Editing a minibinder against an mRNA interferase

The target is an mRNA interferase from Bacillota.

Target sequence: MKEFIYRKGDVFLADLGIPHGSEQGGRRPVVIIQNDDGCVYSPTVTMVPMTTAIKKPFQKSHYILRYSDCIRYRSMVEAEQIQTIDKDRIIRRIGHLDPRDISGIEEAMRNHFGFDIPDCIEAP

Starting binder sequence: GIKDLIEKFEDKFDKEDLAESVDDHKDDFSDFFEVVYEEMDDFDEDKYREVDKLLVEIYRLFQKIFRKNFSEDEIEEMIEEILEILIEMKEALQ

Predicted starting complex, target first:
């Protein structure tokens, strides 16, 4: 069995299987959004899938990724597609996101879940 | 074409107070983004990368505007920056 080290912001290729309804499925890159300590002993990992279909790019739960060695096509994450998946769905590590993209995804998750933290109160 | 879409979009900025109607322009720019990326499917890599880089700059500026924690003067400065980038995009499309 493959064992990977999972860090927040890591990008892995995963097989999400046959999609149900509007869920994202199939083989696609996924971004690990779980804190590192939480996934060492768990059979699962929490992630958001990536997509190249740029739909509703300003929806507060959506975030467009920068190009990088692991992001070669215009790509977006949809925080509402967050899943906890079994680690045996993970195929291989692709890379790691720019810290600004990690922060952007976290903001998209806060917006999706309705965590109201006023921007003017939090320090940079 | 994409130039026509850019020109229609520029006209909205010149004739409307964006700071007053931010939510209405959000849908308009969202549609603009989606259509431009669909049209870019036919671009070669160099042209795709050049235009995409400019689109992402505009996208980031709009994200800041939609956060609604900037003054009207700051928003107008960001709009001027967007308009300058749109000019640069029209040049890249020639």
């Amino acid at each position: 069995m493959k064992e990977f080290i999972y860090r927040k912001g890591d990008v892995f290729l995963a097989d999400l299987g046959i999609p149900h309804g509007s869920e994202q499925g199939g083989r696609r890159p996924v971004v690990i959004i779980q804190n590192d300590d939480g996934c060492v002993y768990s059979p699962t990992v929490t992630m958001v899938p990536m997509t190249t279909a740029i739909k509703k790019p300003f929806q507060k739960s959506h975030y467009i990724l920068r190009y990088s060695d692991c992001i070669r096509y215009r790509s977006m994450v949809e925080a509402e597609q967050i899943q906890t998946i079994d680690k045996d769905r993970i195929i291989r590590r692709i890379g790691h996101l720019d810290p600004r993209d990690i922060s952007g995804i976290e903001e998209a998750m806060r917006n999706h879940f309705g965590f109201d933290i006023p921007d003017c109160i939090e320090a940079p | 074409g994409i130039k026509d879409l850019i020109e229609k979009f520029e006209d909205k900025f010149d004739k409307e107070d964006l700071a007053e109607s931010v939510d209405d322009h959000k849908d308009d720019f969202s549609d603009f983004f989606e259509v431009v990326y669909e049209e870019m499917d036919d671009f070669d890599e160099d042209k795709y990368r050049e235009v995409d880089k400019l689109l992402v700059e505009i996208y980031r500026l709009f994200q800041k505007i939609f956060r609604k924690n900037f003054s009207e003067d700051e928003i107008e400065e960001m709009i001027e920056e967007i308009l300058e980038i749109l000019i640069e995009m029209k040049e890249a499309l020639q």

All structures and changes in binding described here come from prediction, not measurement.

Round 1. Problem: What does V56S, in the binder's helix 3, do? Solution: Predicted affinity increases greatly, and this becomes the working design. Valine grazes target R74, whereas serine grazes target R66. R74 trades its salt bridge with binder D52 for one with D41, while binder Y37 gains packing on target I64 and binder Y59 hydrogen-bonds to its backbone. The smaller side chain may let its neighbors settle better.

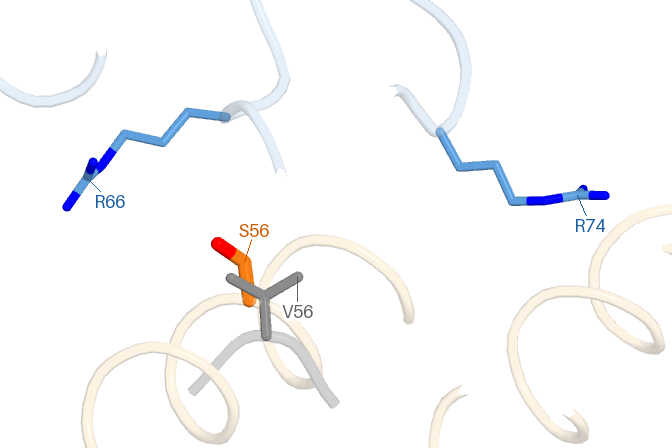
Binder edit V56S near target R66 and R74, with the old side chain gray, the new one orange and target residues blue. In every panel, a dashed line is a polar contact in that particular model; a bond that most other predictions lack is treated as absent in the text.

Round 2. Problem: How does F33W+R60Y, in helices 2 and 3, fare? Solution: It comes out behind in the prediction. Tryptophan extends packing from target F58 to P57 and I64, and tyrosine removes a positive charge beside target R66. However, binder Y37 leaves I64, and the bridge from binder D41 to target R74 breaks. The larger rings may displace useful contacts, though neither is tested alone.

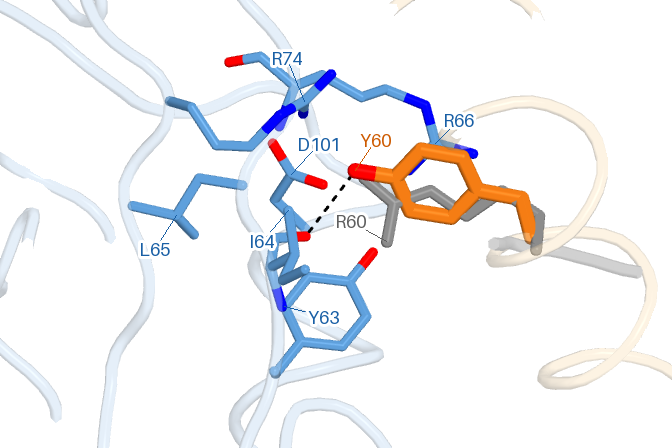
R60Y with target Y63, I64 and R66.

Round 3. Problem: What follows from Y59I+F66Y, both in helix 3? Solution: Predicted affinity falls. Binder Y59 packs on target P57, F58 and I64 and hydrogen-bonds to the backbones of P57 and I64. Isoleucine, with no ring or hydroxyl, keeps only the I64 packing. Either ring at binder position 66 rests on F58, so position 59 is the likelier cause.

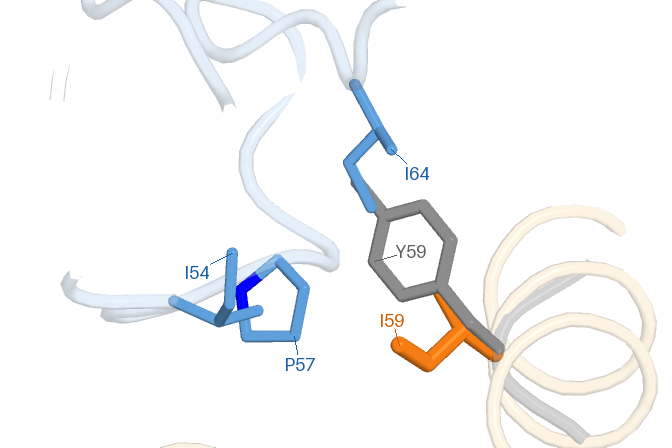
Y59I with target I54, P57 and I64, the old binder laid onto the new pose.

Round 4. Problem: What happens with E34D+Y48W, in helices 2 and 3? Solution: Predicted affinity decreases sharply. Binder E34 lies against target K55 and P57 and hydrogen-bonds to the K56 backbone; the shorter aspartate pairs with target R74 instead. Tryptophan exchanges binder Y48's bond to the R74 backbone for packing on target Y67. Both edits remove backbone bonds, so either could be responsible.

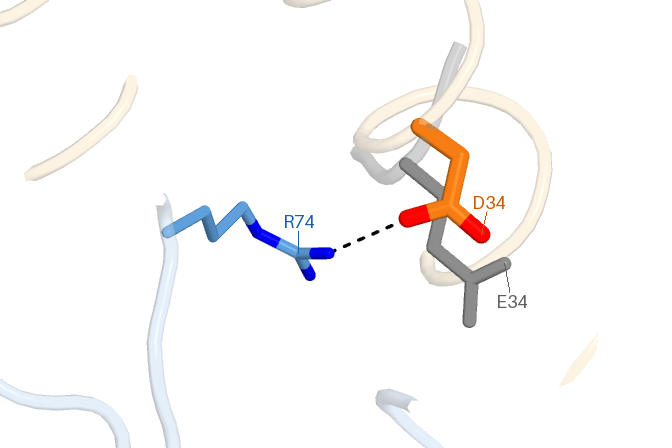
E34D with target R74, the old binder laid onto the new pose.

Round 5. Problem: How does D52H, in helix 3, compare? Solution: Predicted affinity is about the same, and the working design stays. Aspartate only brushes target Y67, while the histidine ring packs against it. That added contact at the interface brings no clear benefit.

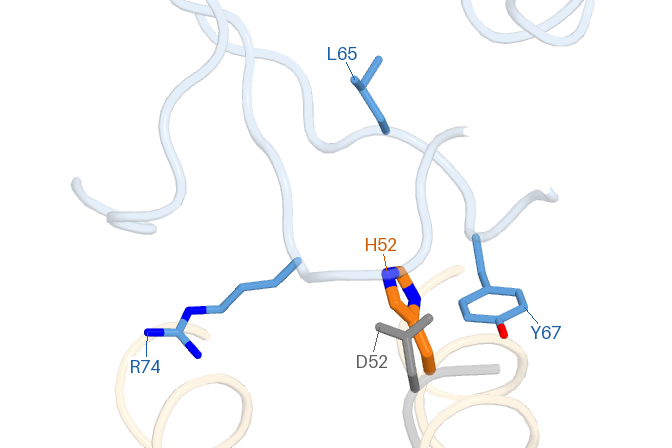
D52H with target L65, Y67 and R74.

Round 6. Problem: What does F29M+Q63L, in helices 2 and 3, do? Solution: It comes out ahead in the prediction and becomes the working design. Methionine, like phenylalanine, only grazes target F58. Leucine keeps glutamine's packing on target Y63 and adds F58, while binder R60 gains a hydrogen bond to Y63. A nonpolar side chain plausibly suits these two rings, but the edits share the credit.

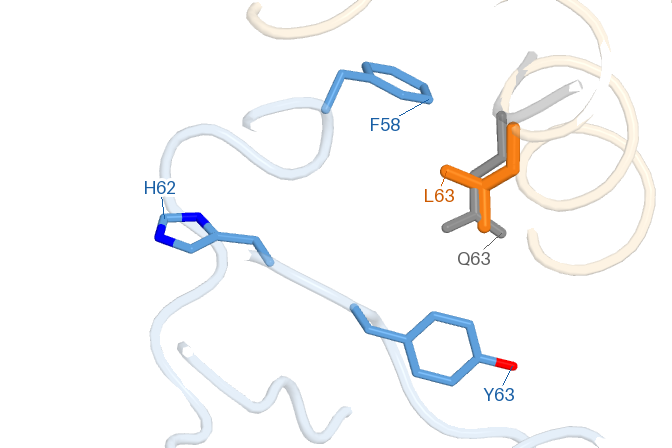
Q63L with target F58, H62 and Y63.

Round 7. Problem: Where does S30N+Y59S, in helices 2 and 3, lead? Solution: Predicted affinity falls steeply. Asparagine widens contact from target P57 to K56 and F58, bonding to the F58 backbone. Serine keeps only F58 packing and loses both of tyrosine's backbone bonds, and the binder shifts. Its hydroxyl probably sits on too short a side chain to replace tyrosine's.

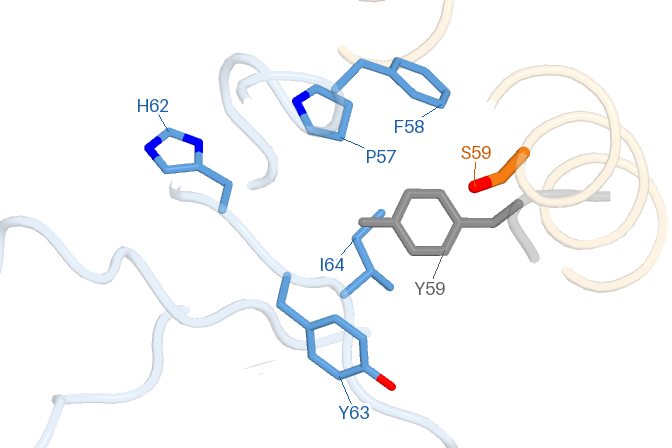
Y59S with target P57, F58 and I64.

Round 8. Problem: How does K53N+Y59S, within helix 3, fare? Solution: It comes out far behind in the prediction. The binder cannot be placed reliably, so its new contacts are unknown. Binder K53 has no stable contact to lose, which casts suspicion on the removal of Y59.

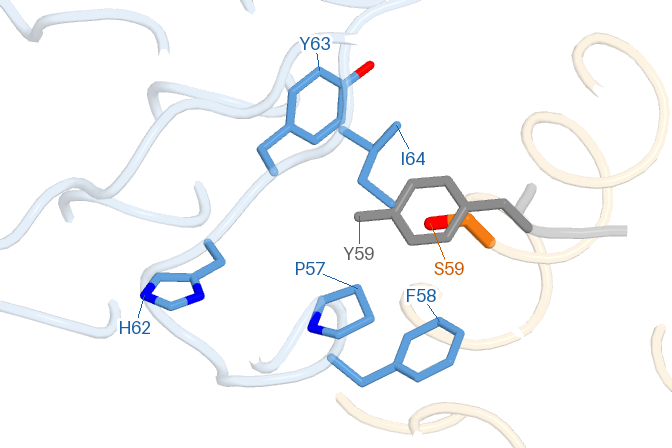
Y59S with target P57, F58 and I64.

Round 9. Problem: What about E57D+Y59S, also within helix 3? Solution: Predicted affinity decreases greatly, again without a trustworthy binding arrangement. Binder E57 makes no lasting contact with the target. Y59S has now fared badly with three different partners, suggesting that it is the common cause.

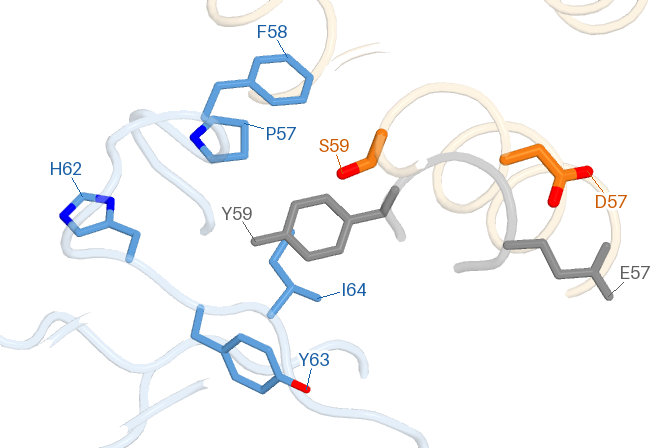
Y59S+E57D with target P57, F58 and I64.

Round 10. Problem: What does K53N do alone? Solution: Predicted affinity is essentially unchanged, and the edit is not kept. Neither lysine nor asparagine steadily touches the target, although binder Y37 loses its packing on target I64. This strengthens the case against Y59S in round 8.

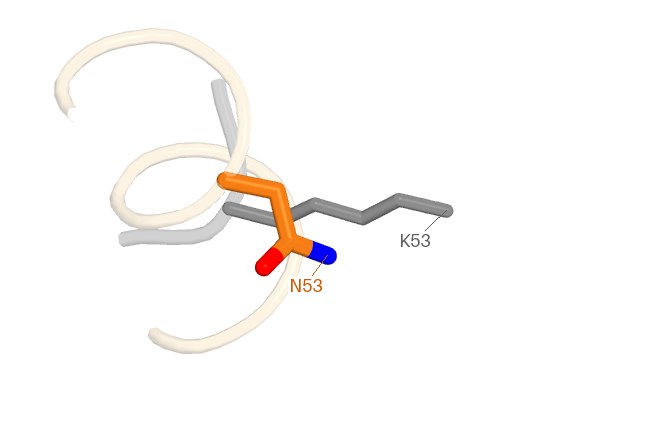
K53N, with no target residue close enough to be drawn.

Round 11. Problem: What results from Y59I+R67S, in helix 3? Solution: Predicted affinity falls a long way. Isoleucine again touches only target I64. Binder R67 bonds to the backbones of target Q59 and H62 and packs on K60 and E107; serine retains none of this. The binder shifts, and this pair alone cannot show which loss matters.

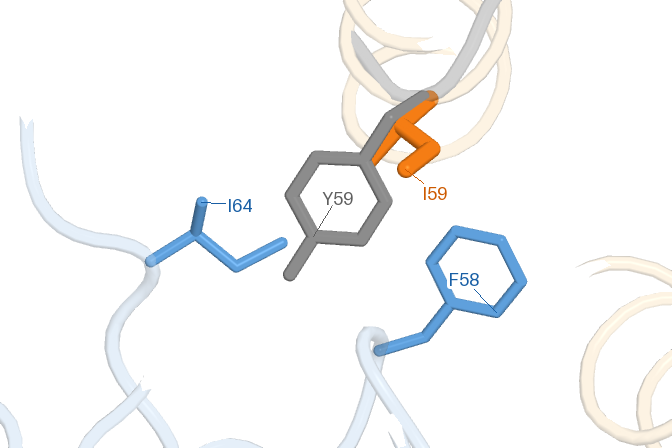
Y59I with target F58 and I64, the old binder laid onto the new pose.

Round 12. Problem: How does K26L, in helix 2, compare? Solution: It comes out behind in the prediction. Both side chains pack on target F58, lysine presumably through its hydrocarbon stem. Elsewhere, binder Y48 and Y59 each lose a backbone bond while other contacts form. The local packing does not explain the decline.

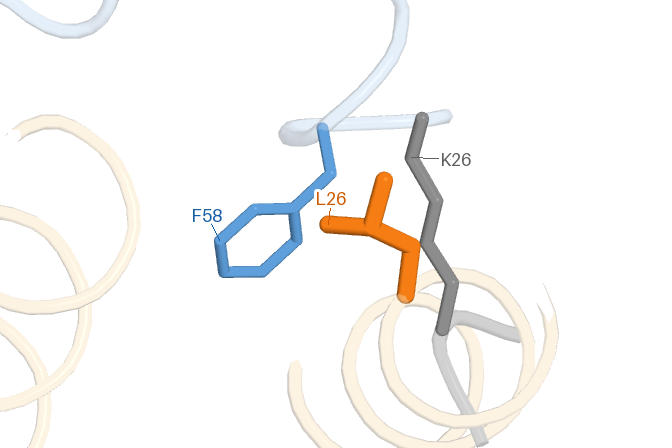
K26L with target F58.

Round 13. Problem: What happens with E45L+R67I, in helix 3? Solution: Predicted affinity decreases markedly. Binder position 45 trades a glancing contact with target R72 for one with Y67. Isoleucine gives up arginine's backbone bonds and merely skims target E107. Nonpolar groups may be poorly suited to these charged surroundings, but neither edit is isolated.

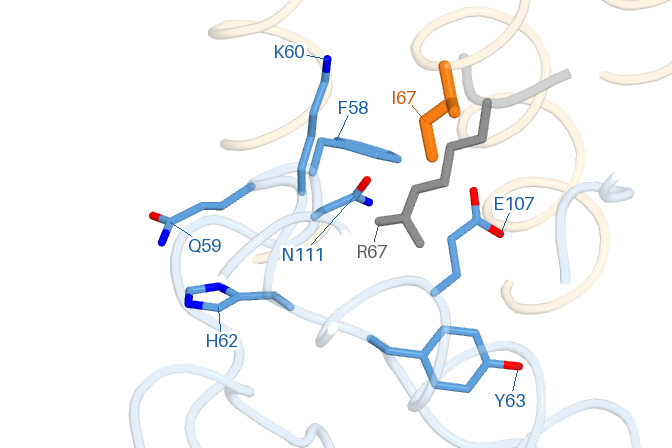
R67I with target Q59, K60, H62 and E107.

Round 14. Problem: What does F33T+E34Q, in helix 2, do? Solution: It lands far behind in the prediction, with no dependable placement on the target. Threonine removes a ring that packs on target F58, and glutamine removes the negative charge beside target K55 and K56. Either could weaken the hold on this loop.

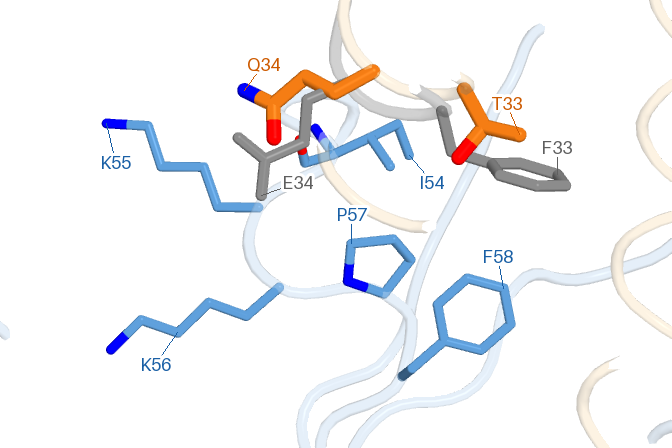
F33T+E34Q with target K55, K56, P57 and F58, the variant laid onto the earlier design's pose.

Round 15. Problem: How does E45D+Y59F, in helix 3, fare? Solution: Predicted affinity falls. Aspartate turns a faint contact with target R72 into a salt bridge and hydrogen-bonds to target Y73. Phenylalanine preserves packing on target P57, F58 and I64 but loses both backbone bonds. This suggests that tyrosine's hydroxyl matters, although E45D and rearranged contacts around target R74 may contribute.

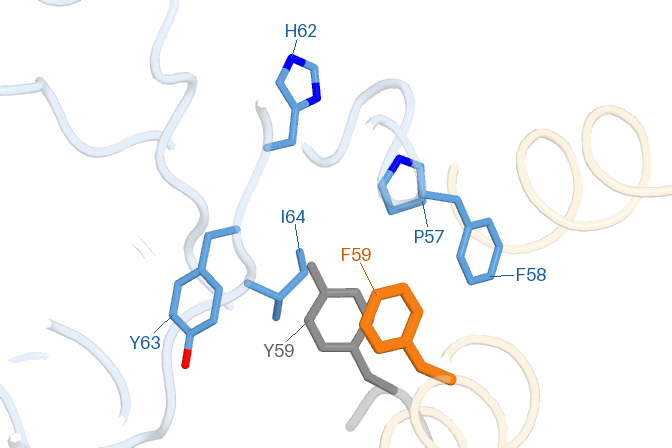
Y59F with target P57, F58 and I64.

Round 16. Problem: What follows from E57D+R67S, in helix 3? Solution: Predicted affinity rises, and this becomes the working design. Neither acid at binder position 57 steadily touches the target, and serine sheds all of arginine's contacts. Binder F33 gains packing on target P57, while binder Y59 lets go of P57 but keeps its bond to the I64 backbone. The contacts do not explain the gain. R67 appears dispensable, pointing to Y59I in round 11.

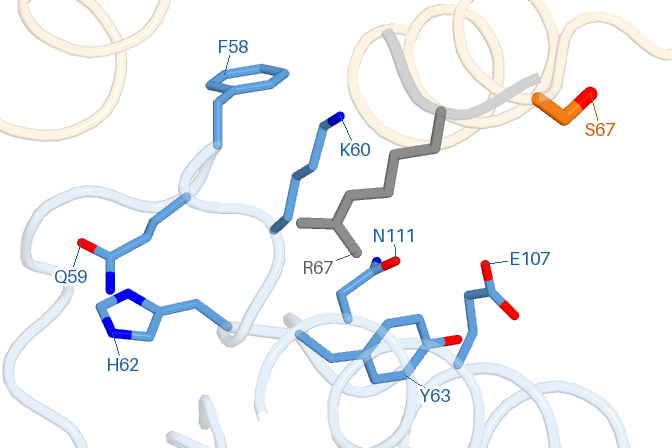
R67S with target Q59, K60, H62 and E107.

Round 17. Problem: What does E34D do alone? Solution: Predicted affinity decreases steeply. Aspartate only brushes target I54 and K55, losing glutamate's packing and its bond to the K56 backbone. Binder E38 also loses its salt bridge with K55. Since the charge is unchanged, reach is probably what matters, and this edit could account for round 4.

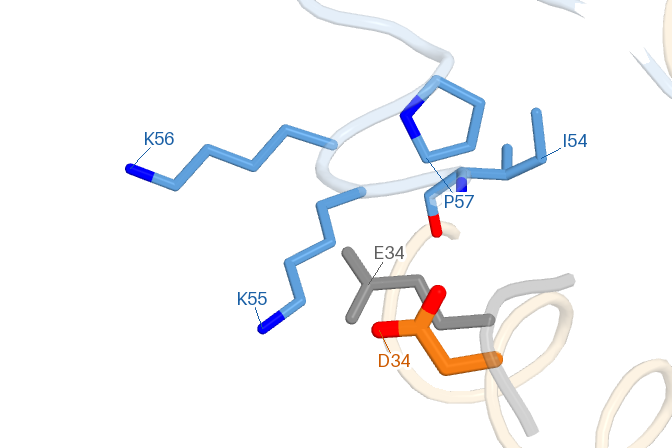
E34D with target I54, K55, K56 and P57.

Round 18. Problem: How does Y59W, in helix 3, compare? Solution: It comes out well behind in the prediction, by a large margin. Tryptophan packs on target F58 and I64 but loses Y63 and the I64 backbone bond. Binder E34 also loses its bond to the target K56 backbone. The larger ring seems unable to reproduce tyrosine's fit.

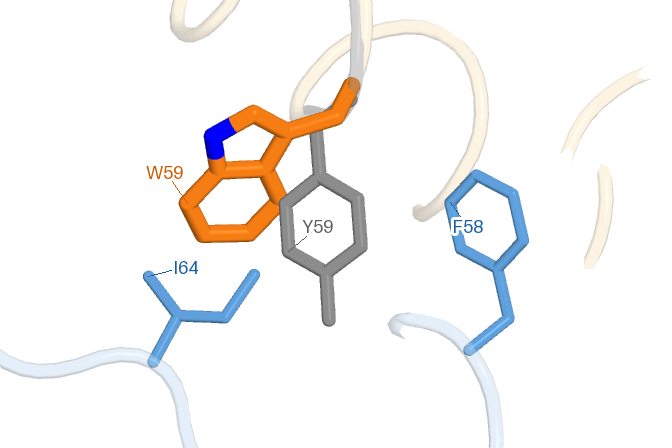
Y59W with target F58 and I64, the old binder laid onto the new pose.

Round 19. Problem: What results from Y37G+F62V, in helices 2 and 3? Solution: Predicted affinity falls. Binder Y37 packs on target I54, I64 and R74, whereas glycine only grazes R74, and binder D41 loses its bridge to that residue. Valine still packs on target F58. Losing tyrosine's broad surface is the likelier cause, and glycine may also loosen the helix.

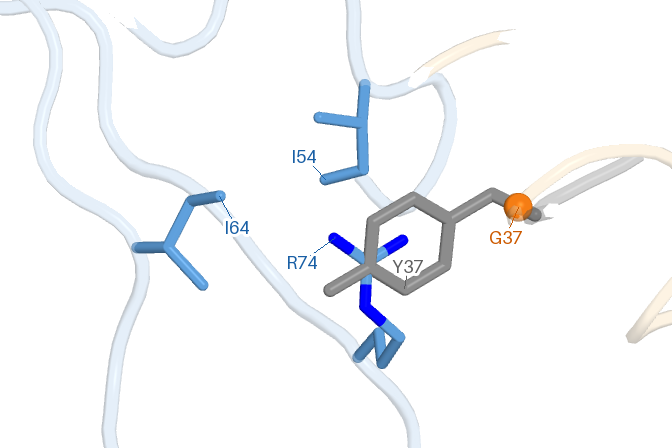
Y37G with target I54, I64 and R74.

The best design overall is the working design from round 16. It carries F29M, V56S, E57D, Q63L and R67S, and its predicted affinity is far above the start's, with a confidently modelled interface.

Final sequence: GIKDLIEKFEDKFDKEDLAESVDDHKDDMSDFFEVVYEEMDDFDEDKYREVDKLLSDIYRLFLKIFSKNFSEDEIEEMIEEILEILIEMKEALQ

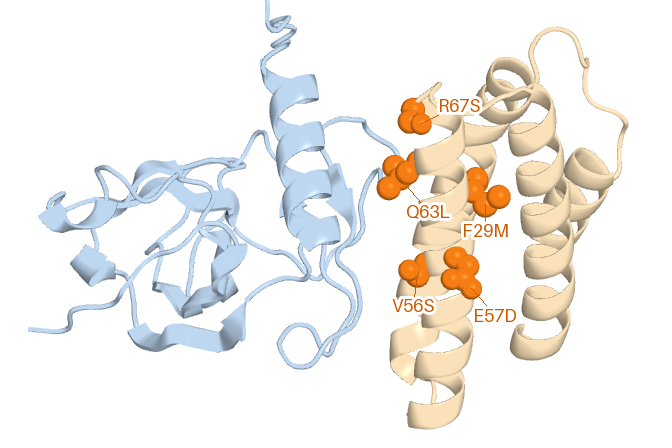
The final complex, with the target pale blue, the binder pale orange and side chains that differ from the start as orange spheres.

The predictions favor a binder that covers target P57, F58, Y63 and I64 with nonpolar surface while hydrogen-bonding to the nearby backbone. At binder position 59 they favor tyrosine, which both packs and bonds to the target I64 backbone; every variant with serine, isoleucine, phenylalanine or tryptophan there falls behind. Position 34 calls for glutamate, long enough to reach the target K56 backbone.

Around these, the favored binder has F33, F62, M29 and the stem of K26 against target F58, L63 against target Y63, and the Y37 ring across target I54, I64 and R74. Binder E38 and D41 pair with target K55 and R74, and binder Y48 bonds to the R74 backbone. Small, polar serine is preferred to valine at binder position 56, while position 67 needs no target contact.

The predictions argue against replacing Y59, shortening E34, or assuming that a bigger or more nonpolar side chain will help. Several edits add contacts locally while established ones disappear elsewhere, so each is best judged across the whole interface.